# Designing a nanobody against a Halobacillus DUF3221 protein

The target is a DUF3221 domain-containing protein from Halobacillus.

Target sequence: MKRALFFFLMILIFTACHPGQGEGGLLSKKQVLTIKPDADYIEMKDGAVYTHGVDWIEEKDYTKGERVGIVEEGMANHLPVGAELYTTKEPSGVLIAEYSGDTKRYLVAMGE

Starting nanobody, numbered sequentially along the chain: QVQLVESGGGLVQAGGSLRLSCAASGSILMVIAYGWYRQAPGKQRDFLAVIMIGLGAEYADSVKGRFTISRDNAKNTAYLQMNSLKVEDTAVYYCAAQKSSIDGNSYWGQGTQVTVSS

A model of the two together, with the target as the first chain:
Amino acid sequence: MKRALFFFLMILIFTACHPGQGEGGLLSKKQVLTIKPDADYIEMKDGAVYTHGVDWIEEKDYTKGERVGIVEEGMANHLPVGAELYTTKEPSGVLIAEYSGDTKRYLVAMGE
Amino acid sequence: QVQLVESGGGLVQAGGSLRLSCAASGSILMVIAYGWYRQAPGKQRDFLAVIMIGLGAEYADSVKGRFTISRDNAKNTAYLQMNSLKVEDTAVYYCAAQKSSIDGNSYWGQGTQVTVSS
Repeated sequence: MKRALFFFLMILIFTACHPGQGEGGLLSKKQVLTIKPDADYIEMKDGAVYTHGVDWIEEKDYTKGERVGIVEEGMANHLPVGAELYTTKEPSGVLIAEYSGDTKRYLVAMGE
Repeated sequence: QVQLVESGGGLVQAGGSLRLSCAASGSILMVIAYGWYRQAPGKQRDFLAVIMIGLGAEYADSVKGRFTISRDNAKNTAYLQMNSLKVEDTAVYYCAAQKSSIDGNSYWGQGTQVTVSS
């Protein structure tokens, strides 16, 4: 399941080996902010970083899936503490953040 | 830097098929995502499909079931297989590439014309 963790599921995003450090394509918060200093981000507890404002995820529809977390202090720089985080029902690297009736879409940060 | 070159466009009858290719070249590449877009005269550019490395493909609802994006990383190439083409699919088709998922599409090809006749 989640221990699948590691990449043989085809899912590098949820690997427990070296999330968020550029290995396997995932970017750390430091790398994200180096690329885009004003990034609107979520850093999940496993080290995966997600960013808002990516053009192509705003150009298609997503269906809210299961809740996978709630923003805690220090996890995000724009979202308030208490915002709820959901997967999508469609296979994607997107989290849907929801608070006060508003939603925002965040895409897993990947790169060189 | 990365250069993208589309090919495979042309004239096709409605109901037909075309396969577009997008060859990426330049510096050593890890292309995080390839995307396909199109722009018809007088319209805004439409998203069609994206494929991220390590993830599956995603499609605009308007083409789901008819179009298939794929990639061959050994050849640094993405493809768009277009089946059951309609006159309204007539457009210039663009390939885009992302070296980072944060900035979105960093590189664009020049486009290839697809014309679907009745």

All structures and binding effects described here come from computation rather than experiment.

## Design 1

Problem: The binder's CDR3 takes S100Y and S101T together. Ser100 only brushes the target's Leu27, Ile35, Met110 and Gly111, while Ser101 hydrogen-bonds to the backbone of Val108 and Met110. How does this compare with the starting nanobody?

Solution: The pair is predicted to stabilize the complex greatly, and this design becomes the parent sequence, the best so far and the base for further edits. Tyr100 packs on the target's Ile35 and Gly111, and Thr101 keeps the hydrogen bonds while adding contact with Leu107. The binder's Asp103 also meets the target's Gly53, though Ile102 leaves the target's Thr51. Extra packing probably explains the gain, but neither edit can be credited alone.

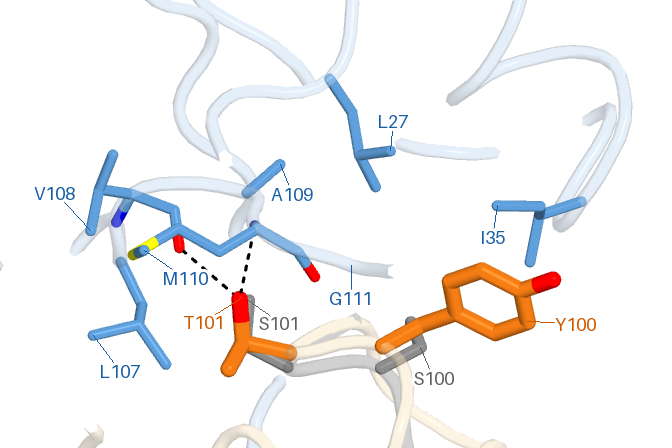
S100Y and S101T, with old side chains gray, new ones orange, and target residues including Ile35, Leu107, Met110 and Gly111 blue. The close-ups each come from a single predicted structure, whose polar contacts are dashed; the discussion ignores those that don't recur across predictions.

## Design 2

Problem: The binder's Met30, in CDR1, grazes the target's His18, Gly24 and Glu112, and its Asp103, in CDR3, rests on Gly53. What follows from M30R with D103G?

Solution: Predicted affinity is about the same, so the parent sequence stays. Arg30 forms salt bridges with the target's Glu23 and Glu112, and the binder's Arg45 pairs with the target's Asp55, while Gly103 makes only faint contact. Exposed salt bridges may add little because water competes for the charges, or the edits may offset each other.

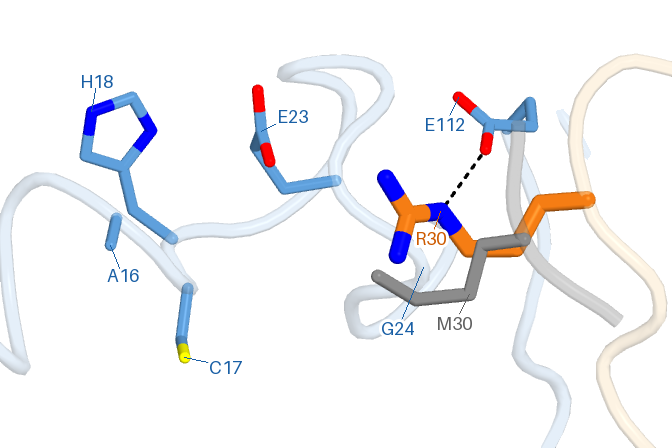
M30R near the target's His18, Glu23, Gly24 and Glu112.

## Design 3

Problem: Lys99 in the binder's CDR3 lightly touches the target's Met110, Gly111 and Glu112. What does K99F do?

Solution: It is predicted to weaken binding sharply and is dropped. The nanobody docks differently, and Phe99 finds no lasting contact with the target. A rigid ring in place of a flexible, charged chain may disturb the CDR3 loop.

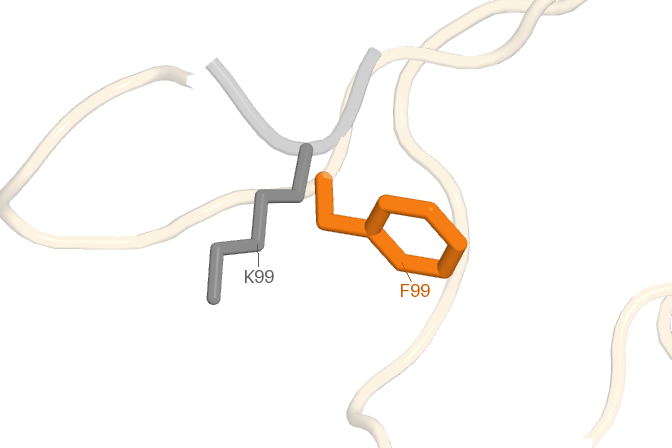
K99F, with the parent binder overlaid on the new pose and no target residue near enough to be drawn.

## Design 4

Problem: The binder's Ile102, in CDR3, sits against Val32, Ile35 and Lys36 of the target. How does I102V fare?

Solution: Predicted affinity is lower, and isoleucine stays. Val102 still meets Ile35 and Lys36 but loses Val32, while the binder's Asp103 picks up Lys36. One carbon shorter, valine probably fills this largely hydrophobic patch less completely.

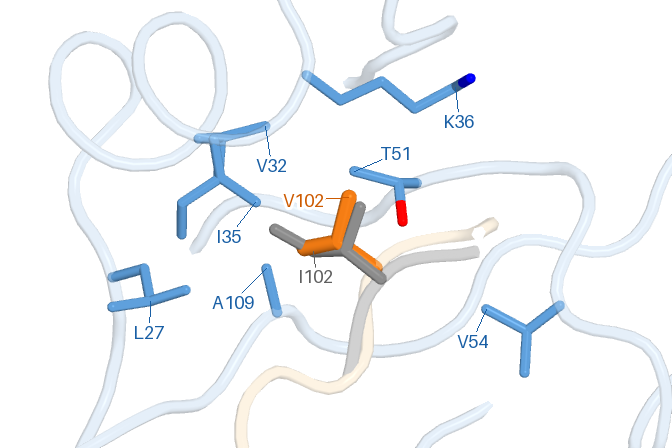
I102V beside the target's Val32, Ile35 and Lys36.

## Design 5

Problem: Glu58 in the binder's CDR2 packs on the target's Trp56, Lys60 and Tyr62, with a salt bridge to Lys60 and a hydrogen bond to Tyr62. What is the effect of E58D?

Solution: The edit is expected to hurt and is not kept. Asp58 holds on to Lys60 but loses Trp56 and Tyr62, hydrogen bond included. The binder's Met52 gains the target's Leu107, without making up the difference. Charge alone seems insufficient here, and glutamate's reach probably matters.

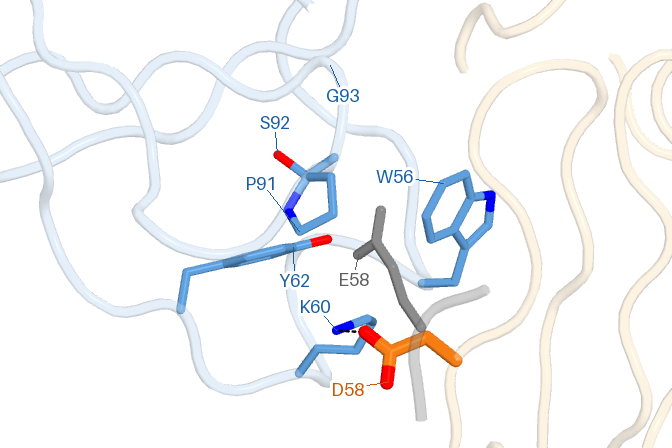
E58D with the target's Trp56, Lys60 and Tyr62.

## Design 6

Problem: The binder's Leu55, in CDR2, skims the target's loop residues Ser92 and Gly93. What happens with L55F?

Solution: It is predicted to strengthen binding and joins the parent sequence. Phe55 packs on Ser92 and Gly93 and extends to the target's Val108, while the binder's Met52 gains Leu107. The broad ring probably covers surface that leucine leaves open.

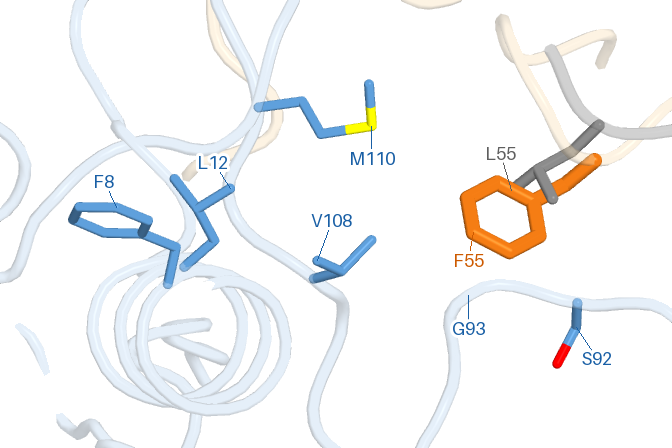
L55F near the target's Ser92, Gly93 and Val108.

## Design 7

Problem: Met52 in the binder's CDR2 lies against the target's Trp56, Leu107 and Met110. How does M52I compare?

Solution: It is predicted to destabilize the complex, so methionine remains. Ile52 retains only Trp56, and the binder's Gln98 loses its hydrogen bond to that tryptophan. A shorter, branched side chain apparently cannot span the hydrophobic surface as flexible methionine does.

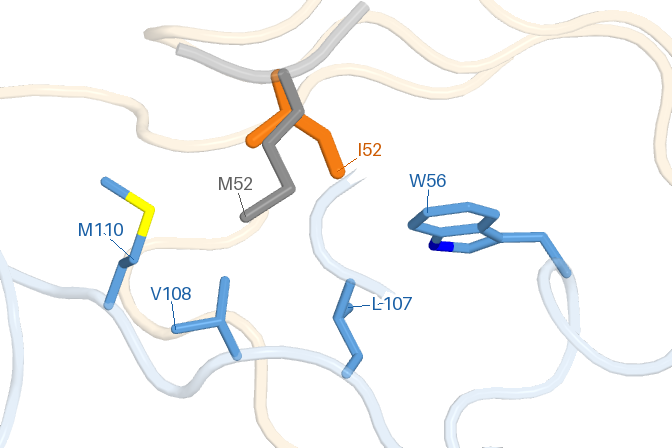
M52I among the target's Trp56, Leu107 and Met110.

## Design 8

Problem: The binder's Gly56, in CDR2, has no consistent contact with the target. What does G56P bring?

Solution: Predicted affinity is higher, and the edit enters the parent sequence. Pro56 packs against the target's Pro91, adding a nonpolar contact. Proline also restricts the backbone, which may hold CDR2 in a shape suited to the target.

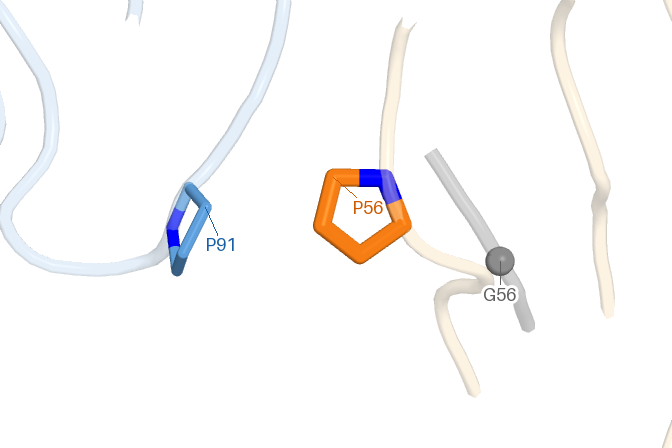
G56P beside the target's Pro91.

## Design 9

Problem: The parent sequence now carries Phe55 and Pro56, and its Lys99 still brushes the target's Met110, Gly111 and Glu112. How does K99F fare in this setting?

Solution: Predicted affinity is again much lower, and lysine stays. Phe99 grazes Gly111 and Glu112, and the binder's Asp103 loses the target's Gly53. These small shifts do not explain so large a drop. Lysine may support the loop's shape or offer a useful charge near Glu112.

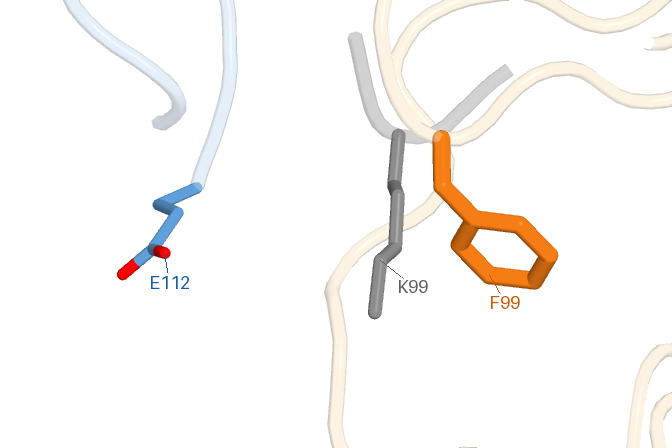
K99F near the target's Glu112.

## Design 10

Problem: The binder's Glu58 packs on the target's Lys60 and Tyr62, forming a salt bridge with the former and a hydrogen bond with the latter. What about E58V?

Solution: It is predicted to weaken binding and is set aside. Val58 touches Lys60 but can form neither polar interaction. Taken with E58D, this suggests that the position needs glutamate's combination of length and a carboxylate.

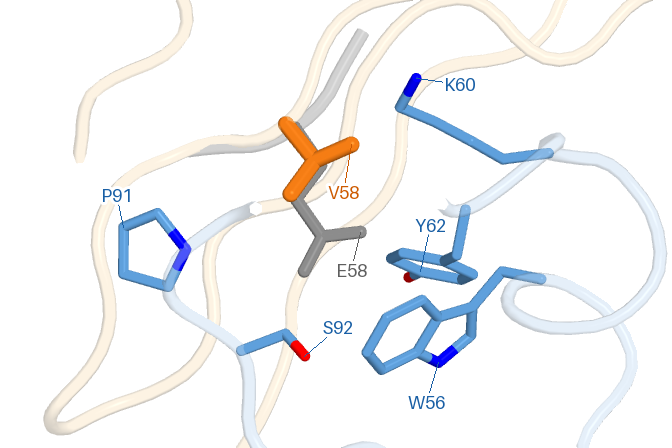
E58V with the target's Trp56, Lys60 and Tyr62.

## Design 11

Problem: Leu29 in the binder's CDR1 rests on the target's Glu112. What results from L29M?

Solution: Predicted affinity is essentially unchanged, and leucine is retained. Met29 makes the same contact, so either nonpolar side chain seems adequate.

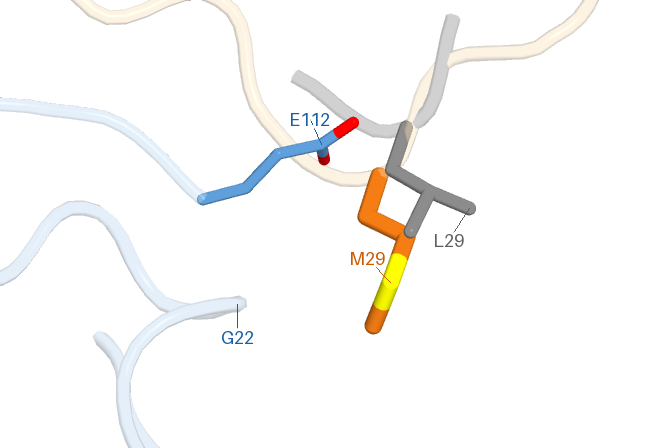
L29M near the target's Gly22 and Glu112.

## Design 12

Problem: The binder's Phe55 covers the target's Ser92, Gly93 and Val108, and its Asn105, in CDR3, lightly touches Ile35. How do F55H and N105D perform together?

Solution: The pair is expected to hurt, and neither edit is kept. His55 keeps Ser92 and Gly93 but loses Val108, and Asp105 makes no steady contact. The binder's Met52 also leaves the target's Met110, while Asp103 gains Lys36. A smaller, more polar ring at 55 may pack less well, but N105D could share the responsibility.

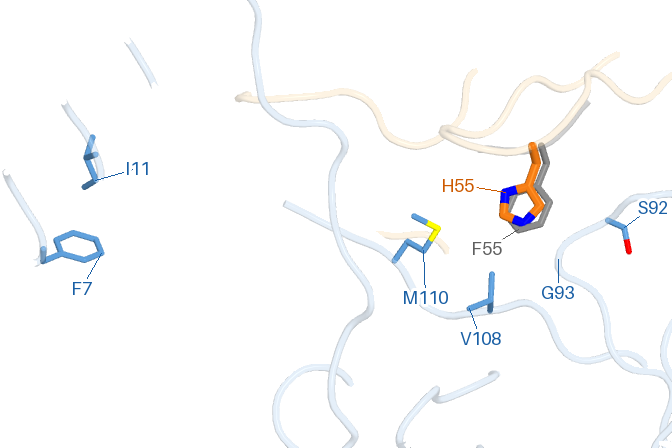
F55H near the target's Ser92, Gly93, Val108 and Met110.

## Design 13

Problem: The binder's Ile32, in CDR1, packs on the target's Met110 and Gly111, while its Ile53, in CDR2, just reaches Met110. What do I32T and I53M do?

Solution: They are expected to make little difference, so the parent sequence stands. Thr32 preserves the packing, Met53 remains in faint contact, and the binder's Lys99 settles against the target's Glu112. Both positions look tolerant, although a paired change could hide opposing effects.

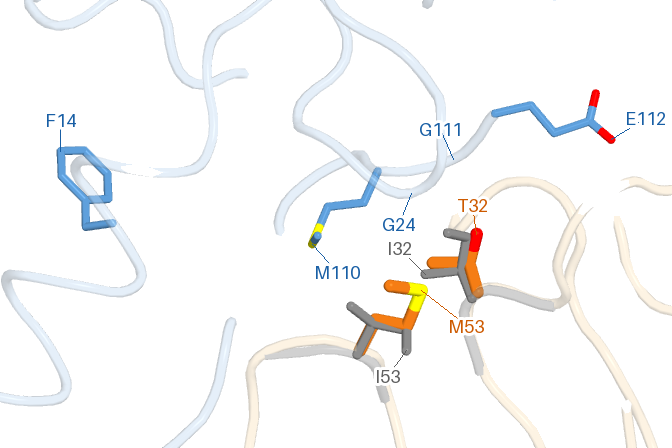
I32T and I53M near the target's Met110, Gly111 and Glu112.

## Design 14

Problem: The binder's Ile53 makes only glancing contact with the target's Met110. What is the effect of I53L?

Solution: Predicted affinity holds level, and the edit is not adopted. Leu53 brushes the target's Glu23 and Met110, and the binder's Met30 gains a backbone hydrogen bond with Glu112. Position 53 probably buries too little surface for its branching to matter.

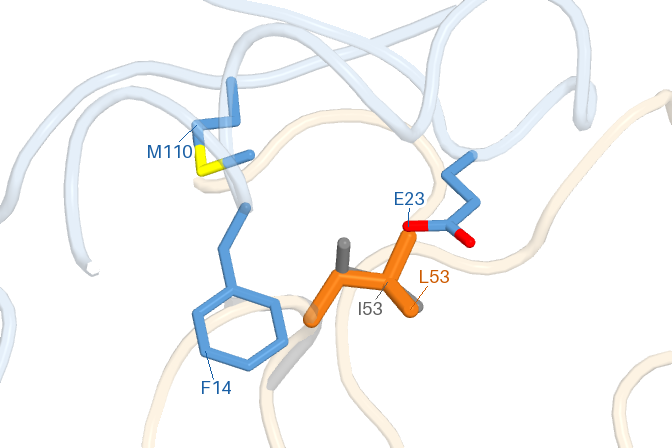
I53L with the target's Phe14, Glu23 and Met110.

## Design 15

Problem: In the binder's CDR3, Asp103 rests on the target's Gly53, and Gly104 has no lasting target contact. What follows from D103G with G104N?

Solution: The complex is predicted to be about as stable as before, and neither edit carries forward. Gly103 only skims Gly53 and Val54, while Asn104 packs on and hydrogen-bonds to the target's Asp55. The binder's Ile102 gains Leu27, but its Phe47 loses Lys60 and its Tyr100 loses Gly111. Gains and losses may roughly cancel.

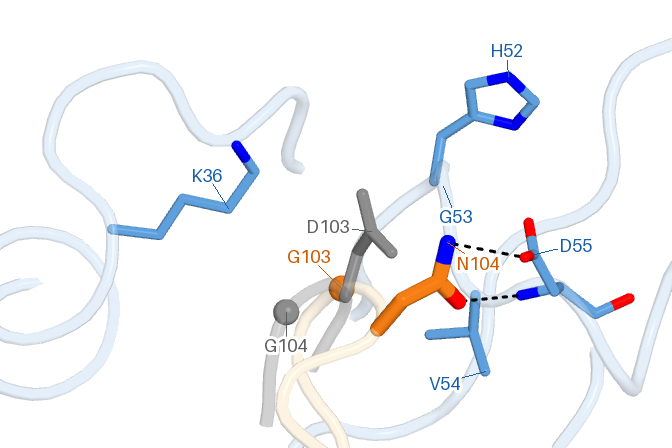
D103G and G104N beside the target's Gly53, Val54 and Asp55.

## Design 16

Problem: The binder's Ile32 lies against the target's Met110 and Gly111. How does I32T fare alone?

Solution: It is expected neither to help nor to hurt, and isoleucine stays. Thr32 keeps the same partners, the binder's Leu29 meets the target's Gly22, and Met30 gains a backbone hydrogen bond with Glu112. A smaller branched side chain seems sufficient, even with a hydroxyl.

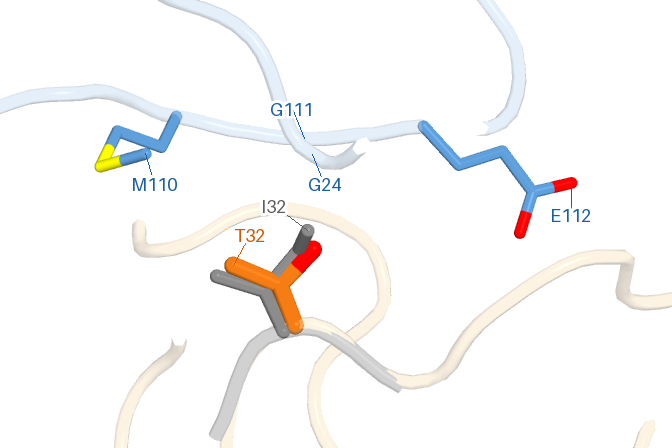
I32T near the target's Met110, Gly111 and Glu112.

## Design 17

Problem: The binder's Ile53 grazes the target's Met110. What happens with I53V?

Solution: Predicted affinity is much the same, leaving the parent sequence in place. Val53 makes the same light contact. As with leucine and methionine, the side chain seems too peripheral to matter much.

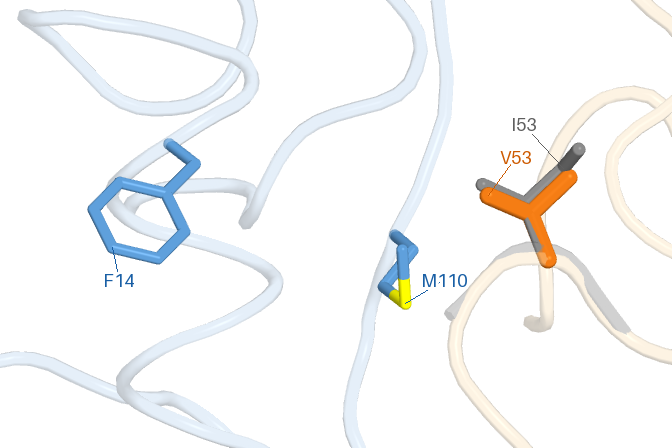
I53V near the target's Phe14 and Met110.

## What the target wants from a binder

The best overall is design 8, which carries L55F, G56P, S100Y and S101T. Its modelled interface is confident, and its predicted affinity is much higher than the starting nanobody's.

Final sequence: QVQLVESGGGLVQAGGSLRLSCAASGSILMVIAYGWYRQAPGKQRDFLAVIMIGFPAEYADSVKGRFTISRDNAKNTAYLQMNSLKVEDTAVYYCAAQKYTIDGNSYWGQGTQVTVSS

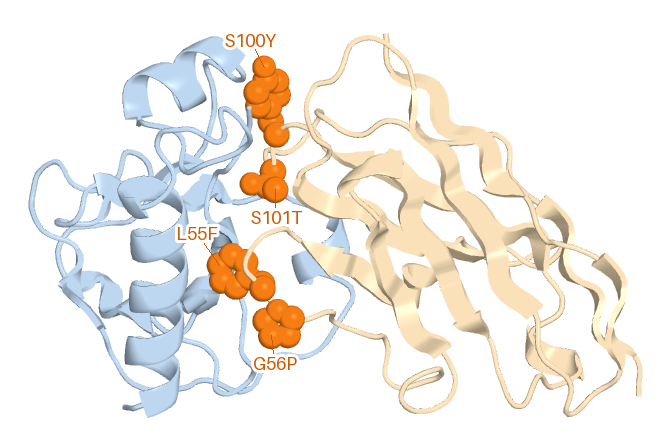
The whole final complex, with the target pale blue, the binder pale orange and the side chains that differ from the start as orange spheres.

The predictions favor close packing by CDR2 and CDR3, supported by well-placed polar groups. In CDR3, they favor Tyr100 and Thr101 as a pair, with the ring on the target's Ile35 and Gly111 and the threonine hydrogen-bonded to the backbone of Val108 and Met110. Position 102 prefers isoleucine's reach toward the target's Val32.

In CDR2, they favor a long, flexible methionine at 52 across the target's Trp56, Leu107 and Met110, a nonpolar aromatic ring at 55 reaching Val108, and proline at 56 against Pro91. Glutamate at 58 engages both Lys60 and Tyr62 of the target. The binder's Phe47, Val50 and Gln98 also contact the target's Trp56, but were not varied.

Binder positions 29, 32 and 53 tolerate the substitutions tried, and designs with new polar contacts at 30 or 104, each alongside D103G, bring no predicted gain. The predictions argue against shorter side chains at 52, 58 and 102, against F55H combined with N105D, and most strongly against replacing Lys99 with phenylalanine.